The starting design was a helical minibinder of 86 residues, modelled against cofilin from Dikarya.

Target sequence: MLICVLSLLSVASGVPVNPDCITTSQEGFKNKNKGSGPRLKYIIFTVNNTKTEIVVEKTSTDSTYENFLNDLPENEPRWALYDFEYDLGDAGKRSKIVFIAWSPDSATGRQKMLFSSSKAALRDSLKGIINADIQATDLDEVSEAALLQKLPRT

Starting binder sequence: DIIRELKRIMRRVLEIAERLVEASEYGDPKEVYRILVSMFYIADDLFDALLERYKGDKRLRREIKRVRKGFSKEYLDIFQEFLRMQ

Predicted structure:
Amino acid sequence: MLICVLSLLSVASGVPVNPDCITTSQEGFKNKNKGSGPRLKYIIFTVNNTKTEIVVEKTSTDSTYENFLNDLPENEPRWALYDFEYDLGDAGKRSKIVFIAWSPDSATGRQKMLFSSSKAALRDSLKGIINADIQATDLDEVSEAALLQKLPRT
Amino acid sequence: DIIRELKRIMRRVLEIAERLVEASEYGDPKEVYRILVSMFYIADDLFDALLERYKGDKRLRREIKRVRKGFSKEYLDIFQEFLRMQ
């Protein structure tokens, strides 16, 4: 009992970011390198099974927004970077790299706490890439329409 | 009634978390952070222990899970508020 309580008290912070998260994001979105492969549309990040670090779970070049939404688990948290393109008509087209913190209501409190306490480390490591930051608990909050409402119109 | 007592205990934990966030302006934010995280895991372990103890009682387990869900949502809202203050 006492040892278990002391162990819980020693769990103080989230987990660190695996450097592959940074490298994949830099090479995938804004860094052009002819040897780096195709430009990514989105990246999904998670905590590894041993709960020791944030890792890349998936990368994709698929521009179908619904397929991105289908990659968000119904009952587990994730983070994502999405290259969101939208058209302002006469004002022209825009592209924003959106950082999405996916925290569905059906995820466990323990998962939500781990992801919440780890979010700052990931966001800070990607700050040179991120154009917008969105938190969502359901798919309506990250729908294409929802992103359009939250993103700059100018 | 075990559900009533569980709700009372968890409300008290939520009140303590709120007071810690309020007091964080006058204390060490890193220490408040560690206490808030630790309190959550201790409370969540209690829910696990109760679910194991009552594993044969479907109705009681369903009520315990409902309390856990409400508590976790409220606690995480408080924790997110603390993080925004940093």

The binder sat with its second and third helices against a largely helical patch of the target. Binder residues F40, Y41, Y75, L76 and F79 gathered around target M113, while binder D44 and D45 formed salt bridges with target R110. Binder Y33 and R34 lay against target A12, and binder Q80 made a hydrogen bond to target S116. All structures and outcomes described here were computed, and none was confirmed by experiment. Each candidate carried one or more swaps in the incumbent, the best binder up to that point.

## Candidate 1: F40V

F40, in the binder's second helix, rested against target G109 and M113. Swapping it for valine was predicted to destabilize the complex severely, and the starting design was retained. The candidate could not be placed reliably on the target. Valine is hydrophobic but much shorter than phenylalanine, and probably could not reach the surface that the ring had covered.

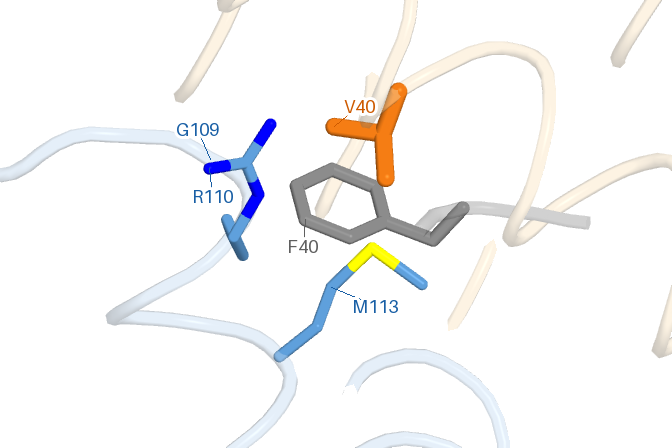
F40V beside target G109, R110 and M113, with the old side chain in gray, the new one in orange and target residues in blue. These views use one predicted model apiece and draw its polar contacts as dashes; some don't hold up in repeat predictions, and the text doesn't count them.

## Candidate 2: R34K/I42F/S72A/L76M

In the second helix, R34 touched target A12 and I42 had no lasting contact. In the third, S72 grazed target G109 and L76 lay against target K112 and M113. This candidate was predicted to bind far more weakly than the incumbent and was dropped. No dependable binding arrangement emerged. L76M altered the most engaged of these residues, but its effect could not be separated from the others.

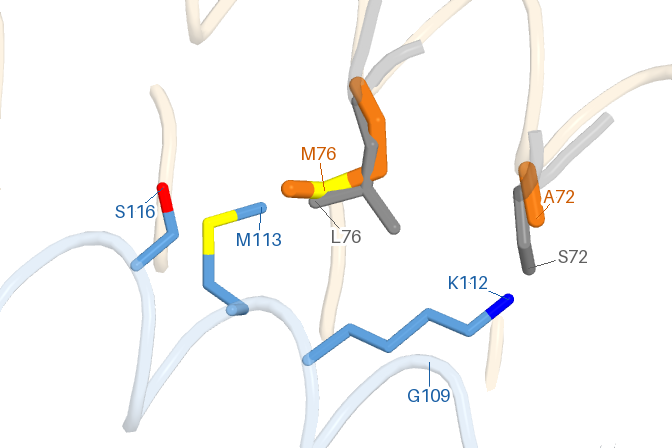
L76M and S72A with target G109, K112, M113 and S116.

## Candidate 3: I42F

Taken alone, I42F enlarged a second-helix side chain that made no consistent contact with the target. The change was about neutral for predicted binding and was not carried forward. The phenylalanine found no stable partner either, suggesting that the preceding loss had required at least one of the other swaps.

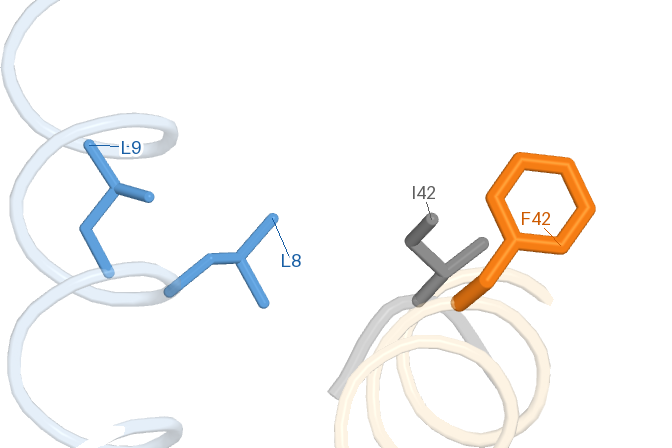
I42F with target L8 and L9.

## Candidate 4: D45Y

D45, in the second helix, formed a salt bridge with target R110. The binder with D45Y was predicted to outbind the starting design and became the incumbent. Y45 lay against R110 in place of the charge pair. An aromatic ring can cover the flat guanidinium group or the aliphatic stem of arginine, and with binder D44 available to balance the charge, that packing may have been worth more than another acid.

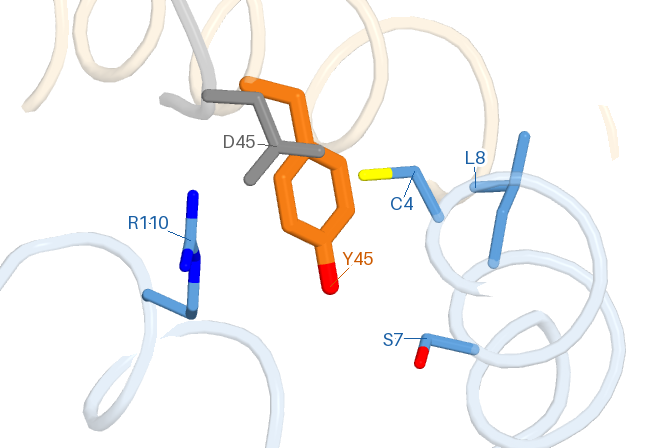
D45Y with target C4, S7, L8 and R110.

## Candidate 5: Y33L/Y41N/L76M/F79Y

In the incumbent, Y33 touched target S117 and hydrogen bonded to its backbone. Y41 contacted target L8, V11, R110 and M113 and hydrogen bonded to the backbone of L114. On the third helix, L76 met target G109, K112 and M113, and F79 met M113 and S116. Together the swaps greatly destabilized the modelled complex, and none was kept. The candidate had no well-defined position on the target. Losing the extensively engaged Y41 ring was a plausible cause, although that swap was not isolated.

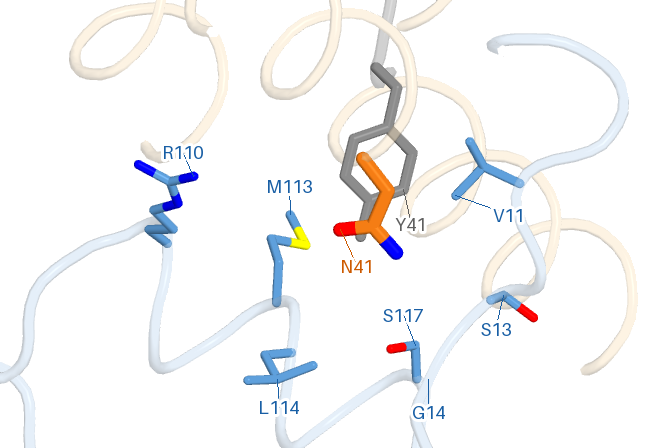
Y41N with target residues including V11, R110, M113 and L114.

## Candidate 6: Q80H

Q80, in the third helix, hydrogen bonded to target S116. With histidine there, the binder was predicted to bind more strongly than the incumbent, so Q80H was carried forward alongside D45Y. H80 bonded to the same serine. The contacts therefore did not explain the gain, though a less flexible side chain might form that bond at a lower cost in conformational freedom.

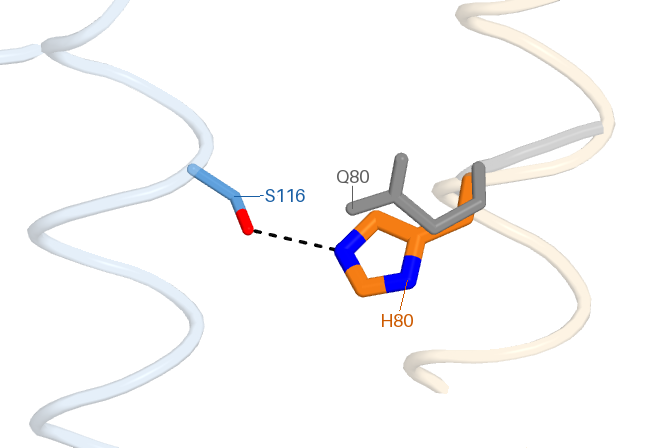
Q80H with target S116.

## Candidate 7: D44E

D44, in the second helix, was paired with target R110, and glutamate preserved its charge while adding a methylene group. The change hurt predicted binding badly and was discarded. E44 still made the salt bridge and also leaned against R110, leaving no obvious explanation in the contacts. The shorter aspartate may have held the arginine in a position better suited to the surrounding binder residues.

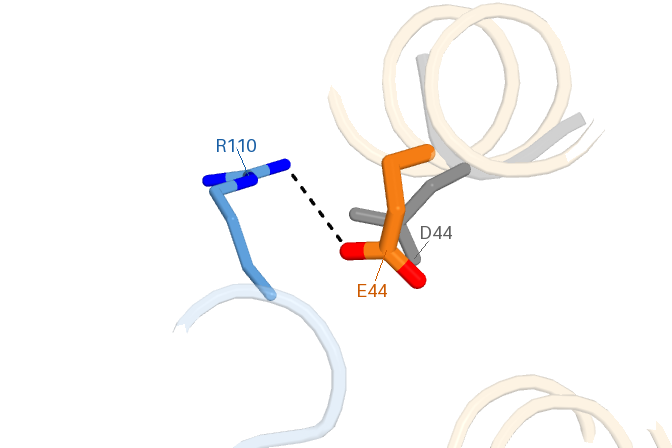
D44E with target R110.

## Candidate 8: K55R

K55 lay in a binder loop and had no regular contact with the target. The binder with K55R roughly matched the incumbent in predicted binding, and lysine was retained. R55 also stayed clear of the target, so exchanging one positive side chain for another presumably left the interface undisturbed.

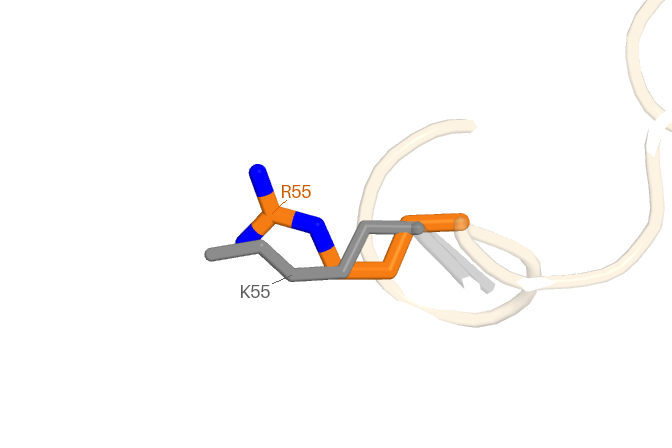
K55R, with no target residue near enough to be drawn.

## Candidate 9: V37M/D44W/D48G/F79Y

Along the second helix, V37 contacted target A12 and M113, and both D44 and D48 formed salt bridges with target R110. F79, in the third, touched target M113 and S116. The predicted outcome was a strongly destabilized complex, and the incumbent stood. No trustworthy placement was obtained. Removing both acidic partners of R110 was a likely contributor, and glycine may have weakened the helix, but no single swap could be blamed.

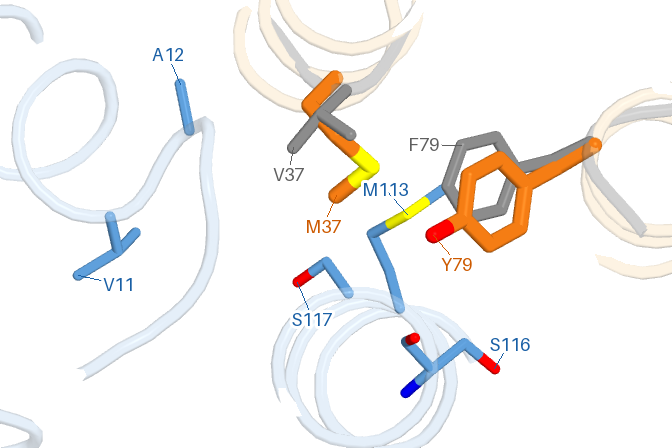
V37M and F79Y, overlaid on the incumbent's pose, with target V11, A12, M113, S116 and S117.

## Candidate 10: F79L

F79L put a branched aliphatic side chain in place of the third-helix ring that covered target M113 and S116. This binder was expected to bind much more weakly than the incumbent and was set aside. Its position on the target was too uncertain for contacts to be assigned. Hydrophobicity alone seemed insufficient here, with the reach and flat face of an aromatic ring probably also needed.

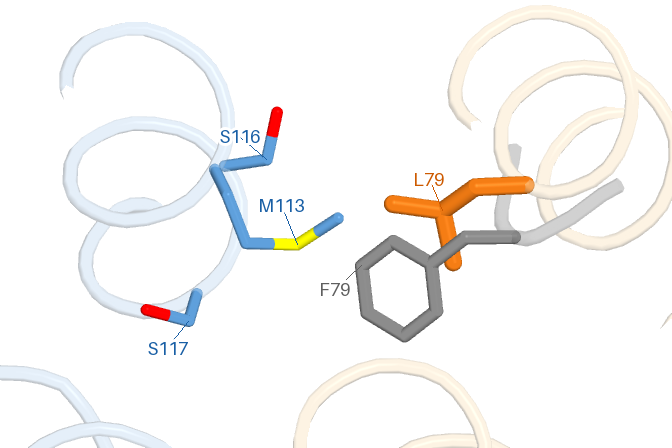
F79L with target M113, S116 and S117.

## Candidate 11: R68A

R68, in the third helix, held its positive charge close to that of target R110, and alanine removed this apparent repulsion. The change sharply hurt predicted binding, so R68 stayed. The candidate lacked a reliable bound arrangement, which the known contact did not explain. The arginine may have helped to organize the binder's own acidic side chains or to stabilize its fold.

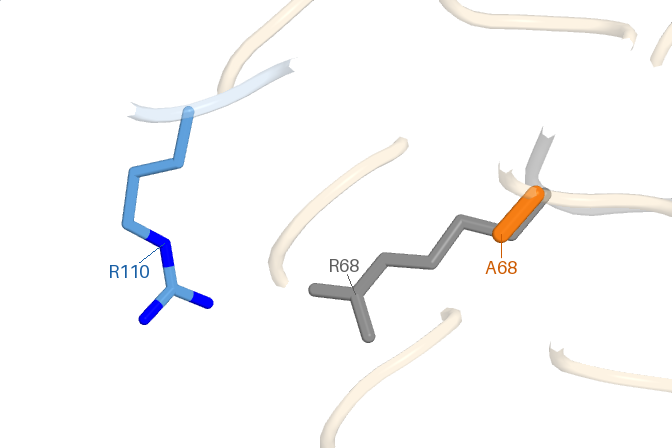
R68A with target R110.

## Candidate 12: V37F/F40V/Y41H/R68Y

V37, F40 and Y41 all met target M113 from the second helix and between them also covered target L8, V11, A12, G109 and R110. Binder R68 lay near R110. The binder with these swaps was predicted to underperform the incumbent by a wide margin and was rejected. It could not be positioned with confidence. F40V had already been damaging alone, as had another replacement of R68, so the result said little about V37F or Y41H individually.

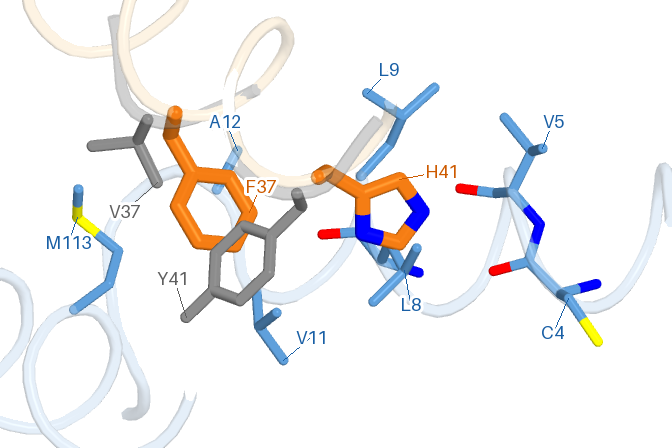
V37F and Y41H, overlaid on the incumbent's pose, with target residues including L8, V11, A12 and M113.

## Candidate 13: L76V

L76, in the third helix, rested on target K112 and M113. Shortening it to valine destabilized the predicted complex, and leucine was kept. V76 still touched both residues, but elsewhere binder Y33 lost contact with target S13, and binder Y41 and Y45 lost contact with target L8. The binder may have tilted to bring the shorter side chain onto the target, loosening other parts of the interface.

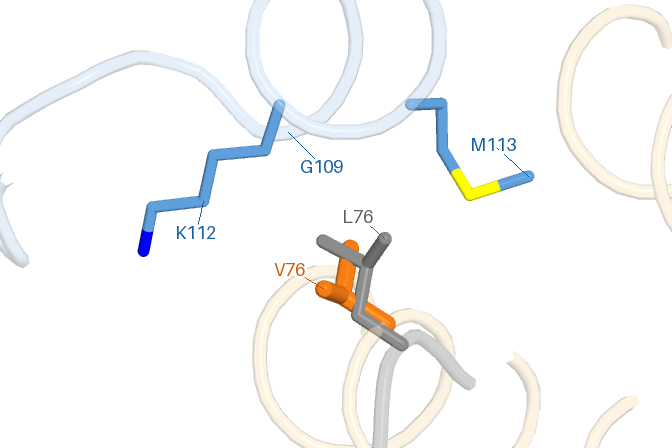
L76V with target G109, K112 and M113.

## Candidate 14: L76H

The same leucine, lying against target K112 and M113, was next swapped for histidine. This candidate was computed to bind far more weakly than the incumbent and was not adopted. No convincing bound orientation was found. A polar, rigid imidazole probably made a poor partner for the methionine and the hydrocarbon stem of the lysine. Taken with L76V, this suggested that both length and nonpolar character mattered.

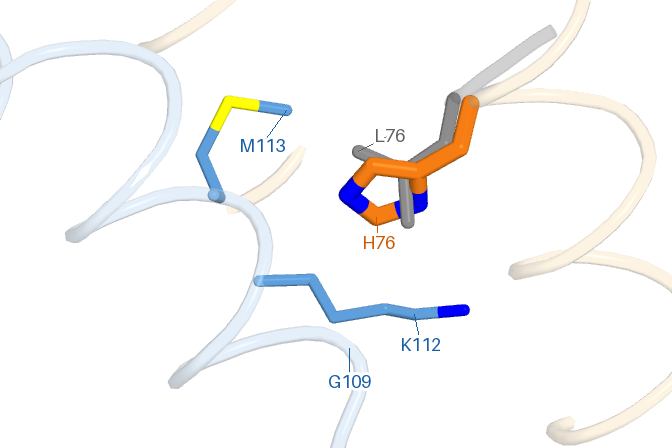
L76H with target G109, K112 and M113.

## Candidate 15: Y75W

Y75 contacted target M113 from the third helix, and tryptophan offered a larger aromatic surface there. The change was very harmful to predicted binding, and the incumbent remained. The modelled complex was too uncertain to show new contacts. The fused rings may have been too bulky for the cluster around M113, although loss of the tyrosine hydroxyl could also have contributed.

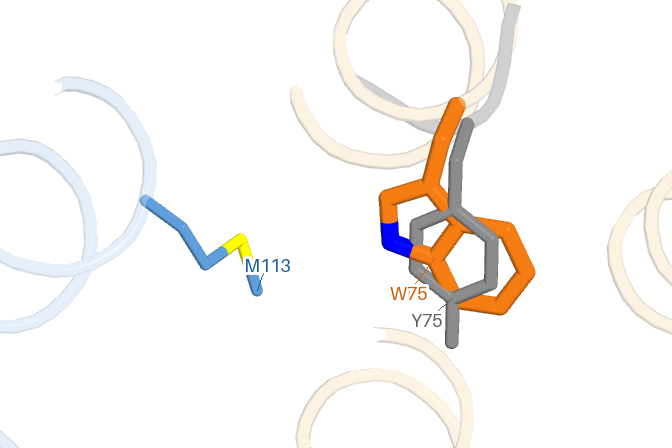
Y75W with target M113.

## Candidate 16: Y33H/R34A/M39N/F79Y

In the second helix, Y33 touched target S13 and S117 and hydrogen bonded to the S117 backbone, R34 only brushed target A12, and M39 had no persistent contact. In the third, F79 lay on target M113 and S116. The binder with these swaps was predicted to outbind the incumbent, and all four were carried forward.

H33 only grazed target A12 and S13, A34 remained in marginal contact with A12, and N39 stayed unengaged. Y79 preserved the phenylalanine's contacts and added target S117. A ring tipped with a hydroxyl plausibly suited this boundary between methionine and serines, but the gain could not be assigned to it, since F79Y was not isolated and had also appeared in two rejected combinations.

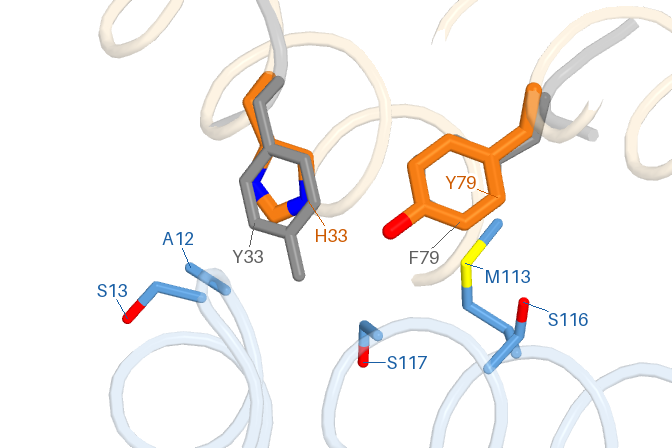
F79Y and Y33H with target A12, S13, M113, S116 and S117.

## Candidate 17: S38Y/Y41G/Y75V/Y79T

S38, in the second helix, lightly touched target A12. Y41, Y75 and Y79 all contacted target M113, with Y41 also reaching target L8, V11, R110 and the L114 backbone, and Y79 reaching target S116 and S117. The swaps were predicted to destabilize the complex severely and were not kept. No credible placement remained. Stripping three rings from around M113 probably dismantled the hydrophobic core of the interface, although the individual effects were unresolved.

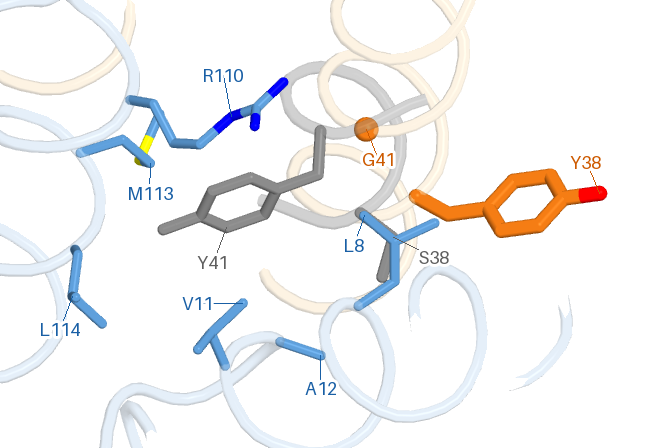
Y41G and S38Y, overlaid on the incumbent's pose, with target L8, V11, A12, R110, M113 and L114.

## The best design and what the target favored

Candidate 16 was the best overall. It carried Y33H/R34A/M39N/D45Y/F79Y/Q80H relative to the start and was predicted to bind far better, with a confidently modelled interface.

Final binder sequence: DIIRELKRIMRRVLEIAERLVEASEYGDPKEVHAILVSNFYIADYLFDALLERYKGDKRLRREIKRVRKGFSKEYLDIYHEFLRMQ

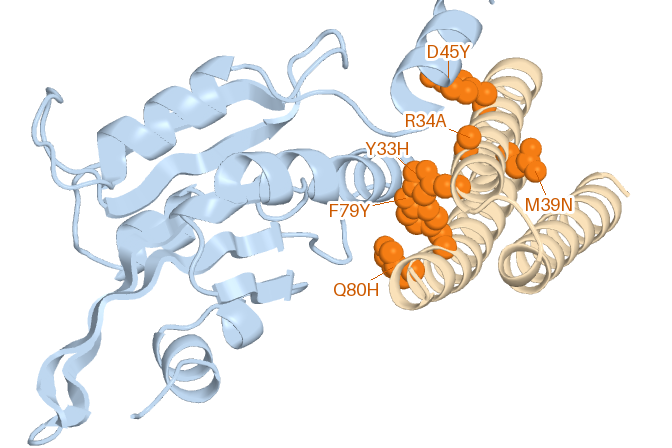
The final complex, with the target in pale blue, the binder in pale orange and side chains that differ from the start as orange spheres.

The predictions favored a closely fitted hydrophobic enclosure for target M113, built from binder V37, F40, Y41, Y75, L76 and Y79. Single swaps supported phenylalanine over valine at 40, tyrosine over tryptophan at 75, and leucine over valine or histidine at 76. Position 79 accommodated phenylalanine or tyrosine but not leucine. Y41 linked the target's L8 and V11 to the region around M113, although it and V37 were changed only in combinations.

Around target R110, the predictions favored aspartate over glutamate at binder position 44, tyrosine over aspartate at 45, and keeping R68 despite its like charge, while D48 supplied a further salt bridge. At 80, histidine was preferred to glutamine as the hydrogen-bond partner of target S116. The swaps at 42 and 55, outside the interface, made little difference on their own. The changes to avoid, according to the predictions, were those that shrank the side chains around M113, added bulk at 75 or polarity at 76, or disturbed D44 or R68 beside target R110.